Mutating a nanobody against a polymerase beta nucleotidyltransferase domain-containing protein

The target is a polymerase beta nucleotidyltransferase domain-containing protein from Eubacteriales: MVYTLNQIQSMTIPVFKANGIVKAIIFGSYAKGIATEDSDIDICIDSQGKLKGLDFIGLSEDIRKKLQKEVDLIDITHIDNNSKVEQEIKNTGVIIYEV

The starting nanobody, numbered sequentially rather than by an antibody scheme: QVQLVESGGGLVQPGGSLRLSCVASGFTFSTIEANWFRQAPGKEREFVAGVFIKDGEIYYADSVKGRFTVSRDDAKNTVYLQMNSLKPEDTGVYYCKRYDLQQVRFLWGQGTQVTVSS

Here is the predicted structure of the unmutated complex.
Amino acid sequence: MVYTLNQIQSMTIPVFKANGIVKAIIFGSYAKGIATEDSDIDICIDSQGKLKGLDFIGLSEDIRKKLQKEVDLIDITHIDNNSKVEQEIKNTGVIIYEV
Amino acid sequence: QVQLVESGGGLVQPGGSLRLSCVASGFTFSTIEANWFRQAPGKEREFVAGVFIKDGEIYYADSVKGRFTVSRDDAKNTVYLQMNSLKPEDTGVYYCKRYDLQQVRFLWGQGTQVTVSS
């Protein structure tokens, strides 16, 4: 199953709100419109440092269970400046949640 | 192509120890996060332990805290899981999951079997 960005947005907003997320950005194949049924969903989040360790893993697993797809969740604070992942997010990212 | 290869599993008695390795092979590898998961037959995959590479934060599932230790050797592109005081409930296939900064995605290893029984 390949979700639309609107479907992902609708399904994930309640989870982001419940976990105090202030911003979420989809990137990768879904953001570029080339996702296949085997594609993971790539999401970068900003929790303002509130989600750490097990809470972060729990958020990732909650989204995976809700979407029934593997989710590659990364925190914006773990991304190095001028990295490939930062450039991918900057160039192709689509904001799906922002307070 | 980068691959993750887990090793170090085996059969061990309760109370024993094992050290798992997750070696990244391929071109130059770099990662922002490395996690260990495990799955017993007929059960869902569960988180075991992990590390955020940038700040060095290490975190453990409650079921393994105090018994397992995550470490790494960056020169060898290897993440380790030292498992002490093993229990039968630790039995399962252990998977390494690491973020590949070059491919901009998580990679999974194929897993290594850990069996804890008399």
């Amino acid at each position: 199953m390949v979700y639309t960005l609107n479907q992902i947005q609708s399904m994930t907003i309640p989870v982001f709100k419940a976990n105090g997320i202030v911003k979420a950005i989809i990137f990768g194949s879904y953001a570029k419109g080339i996702a296949t049924e085997d594609s993971d969903i790539d999401i970068c989040i900003d929790s303002q440092g509130k989600l750490k360790g097990l809470d972060f893993i729990g958020l990732s697993e909650d989204i995976r269970k809700k979407l029934q797809k593997e989710v590659d969740l990364i925190d914006i604070t773990h991304i190095d400046n001028n990295s490939k992942v930062e450039q991918e997010i900057k160039n192709t990212g689509v904001i799906i949640y922002e307070v | 192509q980068v691959q993750l290869v887990e090793s170090g599993g085996g059969l061990v008695q309760p109370g024993g120890s094992l050290r798992l390795s997750c070696v990244a092979s391929g071109f130059t590898f770099s990662t922002i996060e490395a996690n260990w998961f495990r799955q017993a037959p007929g059960k869902e995959r569960e988180f075991v332990a992990g590390v955020f590479i940038k700040d060095g934060e290490i975190y453990y599932a409650d079921s393994v805290k105090g018994r397992f230790t995550v470490s790494r050797d960056d020169a060898k592109n290897t993440v380790y899981l030292q498992m002490n005081s093993l229990k039968p409930e630790d039995t399962g296939v252990y998977y390494c999951k690491r973020y590949d900064l070059q491919q901009v995605r998580f990679l999974w290893g194929q897993g290594t079997q850990v069996t804890v029984s008399s």

All structures and changes in binding described here are predictions, not measurements.

1. What does Lys97Phe + Val104Leu do to the starting nanobody, the first template? In CDR3, Lys97 grazes target Val71, while Val104 rests against target Phe27, Lys84, Val85 and Glu88. The result is a large predicted loss. No reliable complex emerges, and neither mutation can be blamed alone.

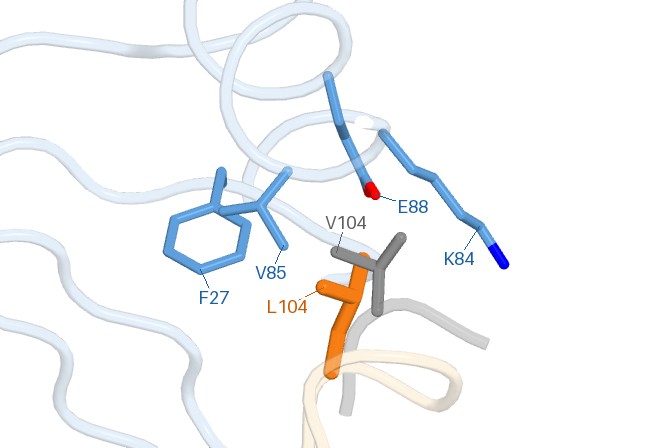
Val104Leu, with the old side chain gray, the new one orange, and target Phe27, Lys84, Val85 and Glu88 blue. In every panel, a dashed line is a polar contact in that particular model; a bond that most other predictions lack is treated as absent in the text.

2. How does Val104Ile fare alone, replacing the valine at that same patch? It is a better predicted binder and becomes the template. Isoleucine keeps target Lys84, Val85 and Glu88 but not Phe27. The contacts do not explain the gain, though a little more bulk with valine's beta-branching may fit well.

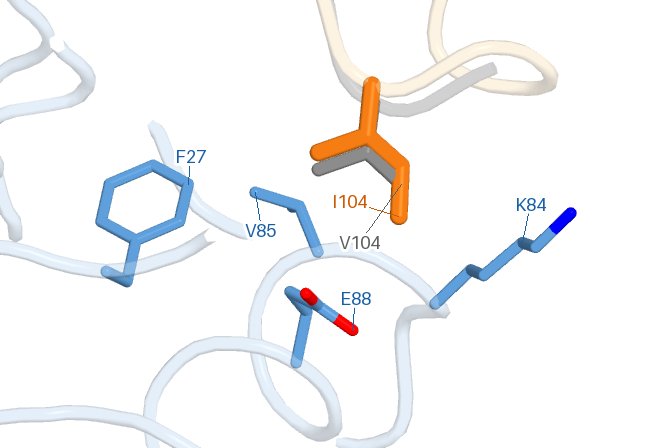
Val104Ile beside target Phe27, Lys84, Val85 and Glu88.

3. What follows from Phe106Tyr in CDR3? Phe106 lies against target Asp72 and Ile74, and its backbone hydrogen-bonds to Asp72. The modelled interaction gets stronger, and the mutation is kept. Tyrosine preserves those contacts and adds a hydrogen bond to the target's Leu73 backbone, a likely benefit of its hydroxyl. Binder Phe52 and Glu57 also gain contact with target Gly53.

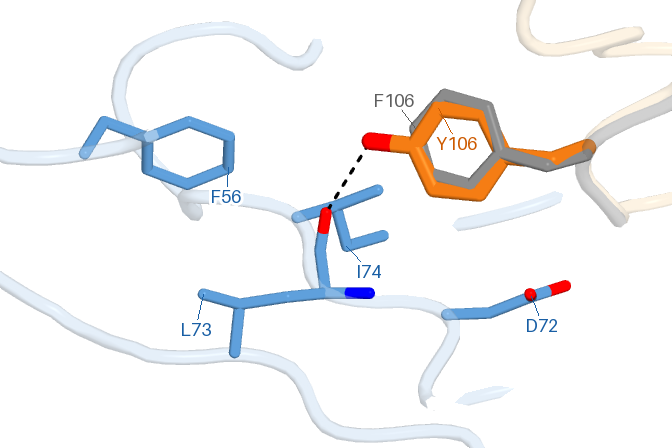
Phe106Tyr with target Phe56, Asp72, Leu73 and Ile74.

4. What happens with Lys54His + Ile104Phe? Lys54, in CDR2, leans on target His78 and forms a salt bridge with Asp80; Ile104 meets target Lys84, Val85 and Glu88. This variant is far inferior by the score and cannot be placed confidently on the target. Losing the lysine's charge or crowding position 104 could be responsible.

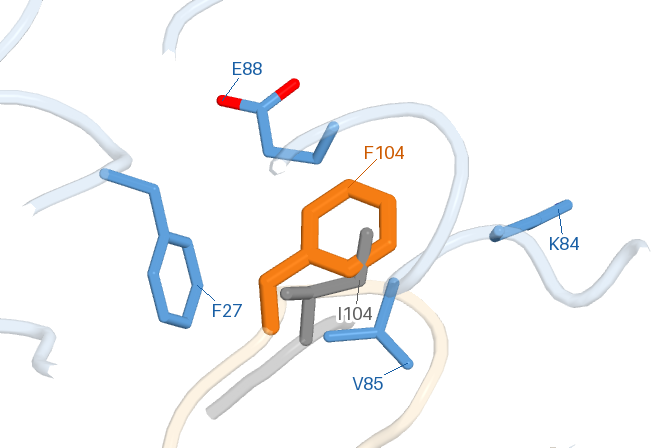
Ile104Phe near target Phe27, Lys84, Val85 and Glu88.

5. How does Phe52Asn + Leu101Glu compare with the template? Phe52, in CDR2, contacts target Gly53, Phe56 and His78, and Leu101, in CDR3, touches target Val85. The pair gives a predicted loss. Asn52 hydrogen-bonds to His78 but leaves Gly53 and Phe56, while Glu101 sits near the target's negative Asp80. Reduced packing and charge repulsion may both contribute.

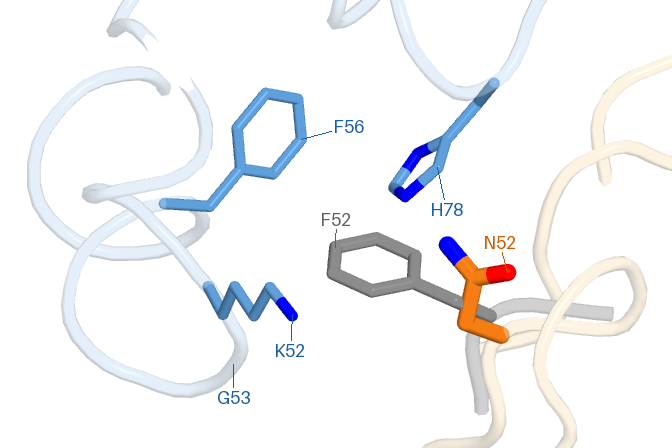
Phe52Asn with target Lys52, Gly53, Phe56 and His78.

6. What about Phe52Val + Ile104Leu? The ring spans target Gly53, Phe56 and His78, and the isoleucine meets target Lys84, Val85 and Glu88. The modelled interaction gets weaker. Leu104 keeps the same partners, whereas Val52 reaches only His78. That points toward the missing ring, although leucine's shape may also matter.

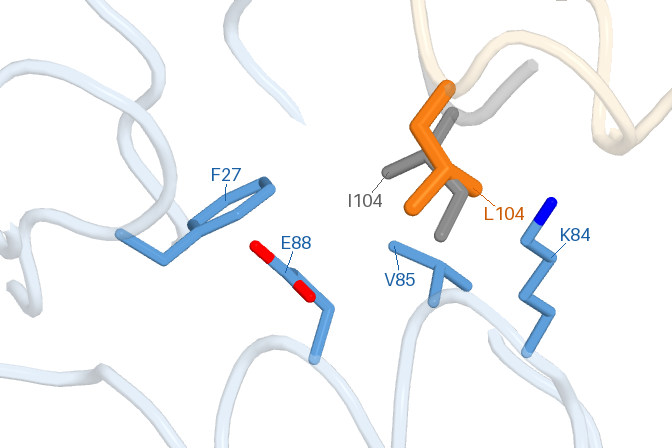
Ile104Leu beside target Phe27, Lys84, Val85 and Glu88.

7. What does Glu33Asp + Asp55Thr do? Glu33, in CDR1, only brushes target Phe56, Ile57 and Leu73, and Asp55, in CDR2, has no lasting target partner. There is a predicted gain, and both mutations join the template. Asp33 makes no stable contact, Thr55 grazes target His78, and binder Ile32 now packs against target Ile79. The benefit may be indirect and cannot be assigned to either mutation.

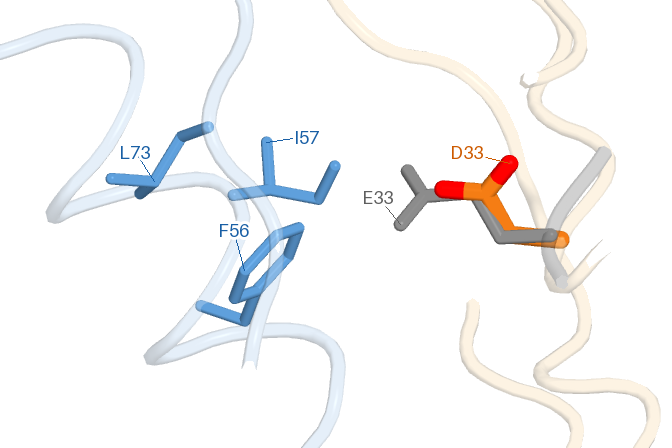
Glu33Asp with target Phe56, Ile57 and Leu73.

8. How does Tyr59Trp + Tyr106Ile fare? Tyr59, in CDR2, covers target Gly53, Leu54 and Ile57, while Tyr106 hydrogen-bonds with target Asp72 and Leu73. The variant is a much poorer predicted binder, with no dependable bound structure. Tryptophan may be too bulky, or isoleucine may cost the bond to Leu73.

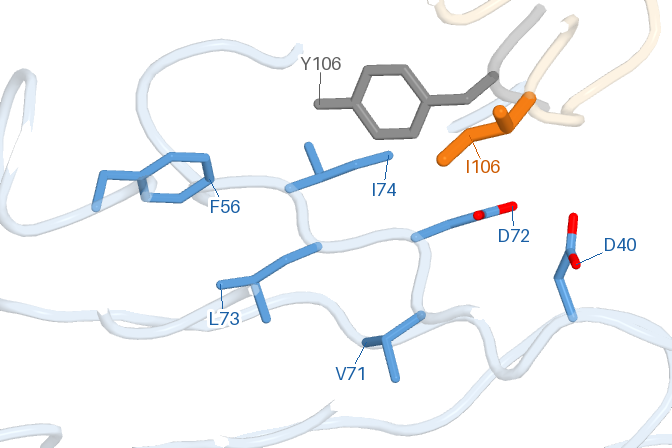
Tyr106Ile among target Asp40, Phe56, Val71, Asp72, Leu73 and Ile74.

9. What is the effect of Tyr106His? The tyrosine rests on target Asp72 and bonds to the Leu73 backbone. By the score, histidine is inferior. It adds a hydrogen bond to Asp72 but loses the one to Leu73, and binder Ile32 leaves target Ile79. The shorter side chain probably cannot reach that backbone.

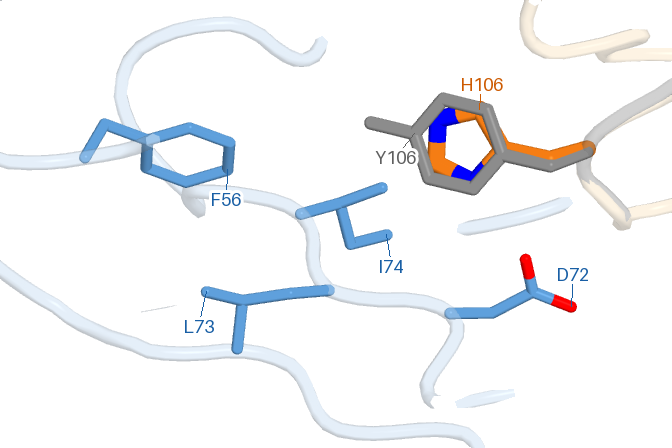
Tyr106His with target Phe56, Asp72, Leu73 and Ile74.

10. What happens when Tyr59Glu replaces the ring lying on target Gly53, Leu54 and Ile57? The modelled interaction gets much weaker. Glutamate retains Gly53 and Leu54 but not Ile57, and its charge is probably ill suited to this nonpolar patch.

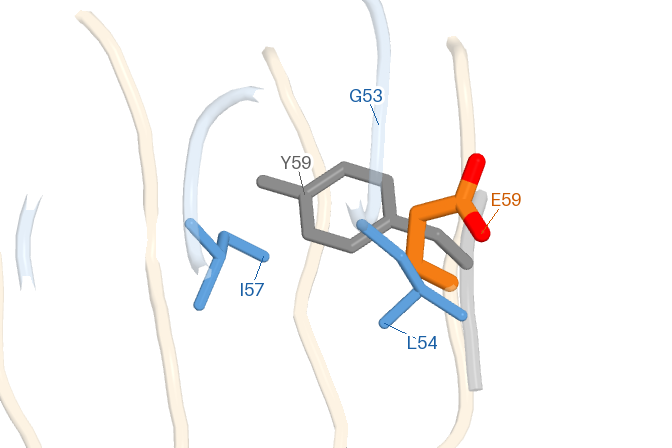
Tyr59Glu beside target Gly53, Leu54 and Ile57.

11. How does Leu101Tyr + Tyr106Arg compare? Leu101 touches target Val85, and Tyr106 engages target Asp72 and Leu73. The outcome is a predicted loss. Tyr101 packs against target Ile79, Asp80, Ser83 and Val85 and hydrogen-bonds to the His78 and Asp80 backbones. However, Arg106 keeps only the Leu73 bond, and binder Lys54 loses its salt bridge to Asp80. The new contacts apparently do not make up for those lost.

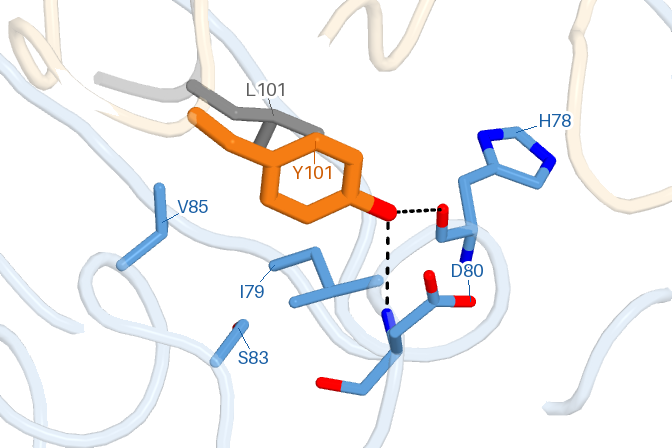
Leu101Tyr with target His78, Ile79, Asp80, Ser83 and Val85.

12. What does Tyr99Glu do in CDR3, where the tyrosine sits against target Ile74? It brings a large predicted loss, leaving no trustworthy complex to inspect. A plausible cause is the exchange of an aromatic ring for a charge beside a hydrophobic strand residue.

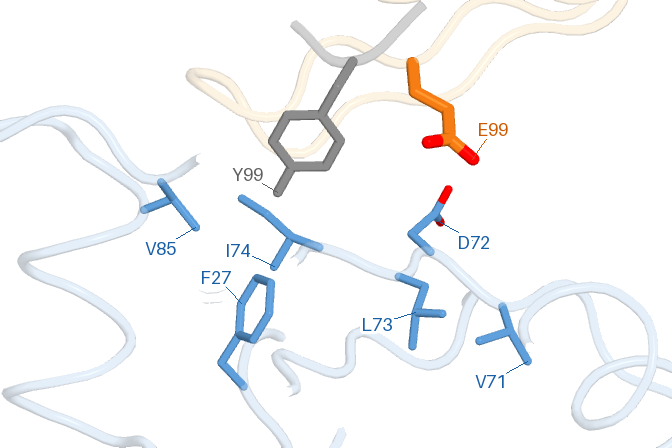
Tyr99Glu among target Phe27, Val71, Asp72, Leu73, Ile74 and Val85.

13. What follows from Tyr59Ile, at the ring covering target Gly53, Leu54 and Ile57? This variant is a poorer predicted binder. Isoleucine misses Ile57, and binder Ile32, Phe52 and Glu57 also shed contacts. Hydrophobic character alone seems insufficient without tyrosine's reach.

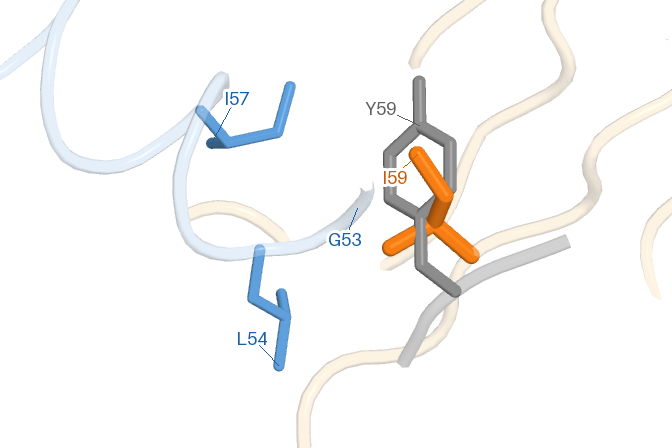
Tyr59Ile near target Gly53, Leu54 and Ile57.

14. What about Tyr59Leu + Arg105His? Tyr59 occupies that same patch, while Arg105, in CDR3, skims target Asp72. The score rates the pair far inferior. Leu59 touches only target Gly53, His105 still skims Asp72, and binder Phe37 gains target Glu61. Lost packing at position 59 is the likelier cause, though it is not isolated here.

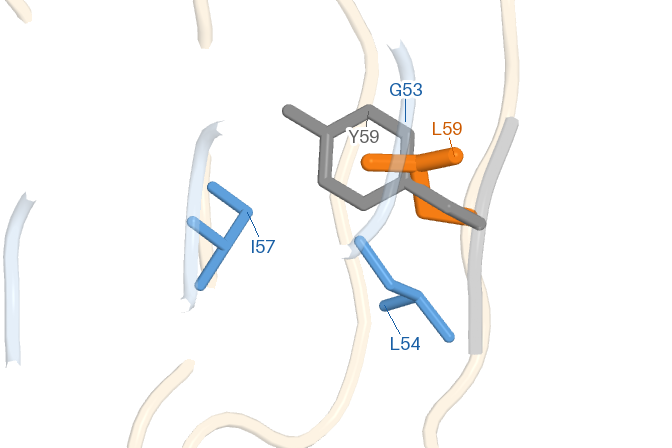
Tyr59Leu with target Gly53, Leu54 and Ile57.

15. How does Tyr59Lys fare where the tyrosine meets target Gly53, Leu54 and Ile57? The predicted loss is large. Lysine keeps only Gly53. Since glutamate also does badly, the patch probably calls for broad nonpolar contact rather than a charge of either sign.

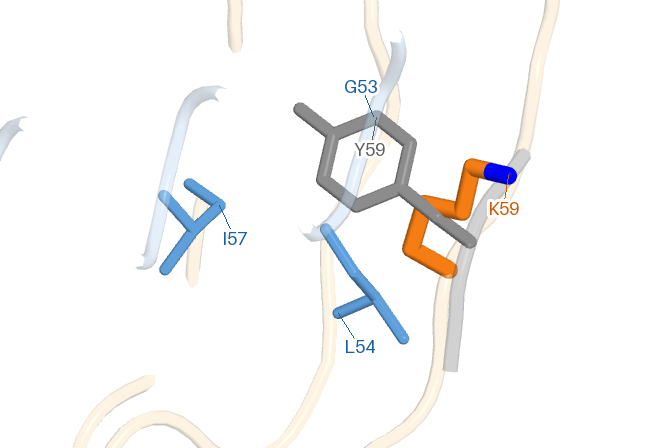
Tyr59Lys beside target Gly53, Leu54 and Ile57.

16. What is the effect of Lys54Tyr? The lysine lies against target His78 and pairs with Asp80. The modelled interaction gets weaker. Tyrosine merely brushes target Thr77 and Asp80, so the lost salt bridge and His78 packing are the likely reasons.

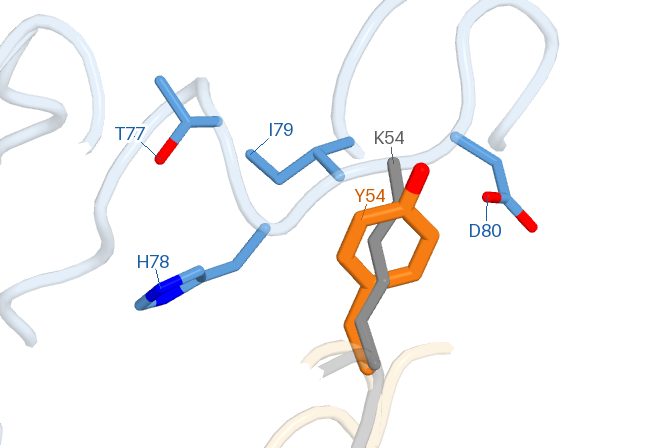
Lys54Tyr with target Thr77, His78, Ile79 and Asp80.

The best design is variant 7, which carries Glu33Asp + Asp55Thr + Val104Ile + Phe106Tyr. It has a confidently modelled interface and is a far better predicted binder than the start: QVQLVESGGGLVQPGGSLRLSCVASGFTFSTIDANWFRQAPGKEREFVAGVFIKTGEIYYADSVKGRFTVSRDDAKNTVYLQMNSLKPEDTGVYYCKRYDLQQIRYLWGQGTQVTVSS

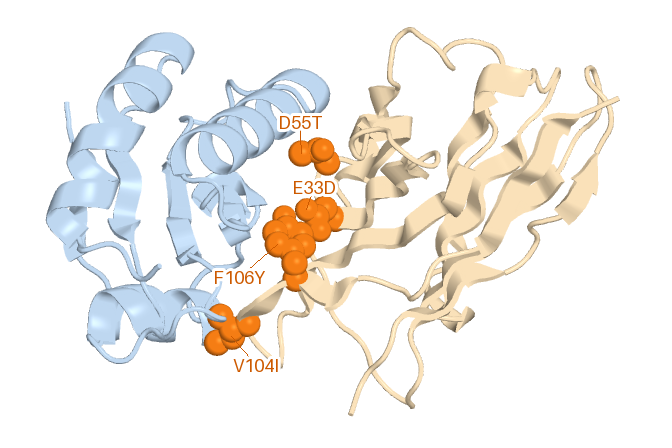
The final complex, with the target pale blue, the binder pale orange and the side chains that differ from the start as orange spheres.

In CDR3, the predictions favor tyrosine at 106, which hydrogen-bonds along the target strand at Asp72 and Leu73, and the ring of Tyr99 against target Ile74. They prefer the branched, hydrophobic isoleucine at 104, on the target helix bearing Lys84, Val85 and Glu88, with binder Leu101 and Gln102 alongside.

In CDR2, they favor aromatic side chains: Phe52 across target Gly53, Phe56 and His78, and Tyr59 across target Gly53, Leu54 and Ile57, a patch shared with framework Phe47. Position 54 suits a positive lysine that can pair with target Asp80. Binder Asp33 and Thr55 are favored as a pair, despite little direct contact.

The predictions argue against a charged or smaller aliphatic side chain at 59, glutamate at 99, histidine at 106 and tyrosine at 54. Smaller residues at 52, and leucine or phenylalanine at 104, also look unpromising, though that evidence comes only from paired mutations.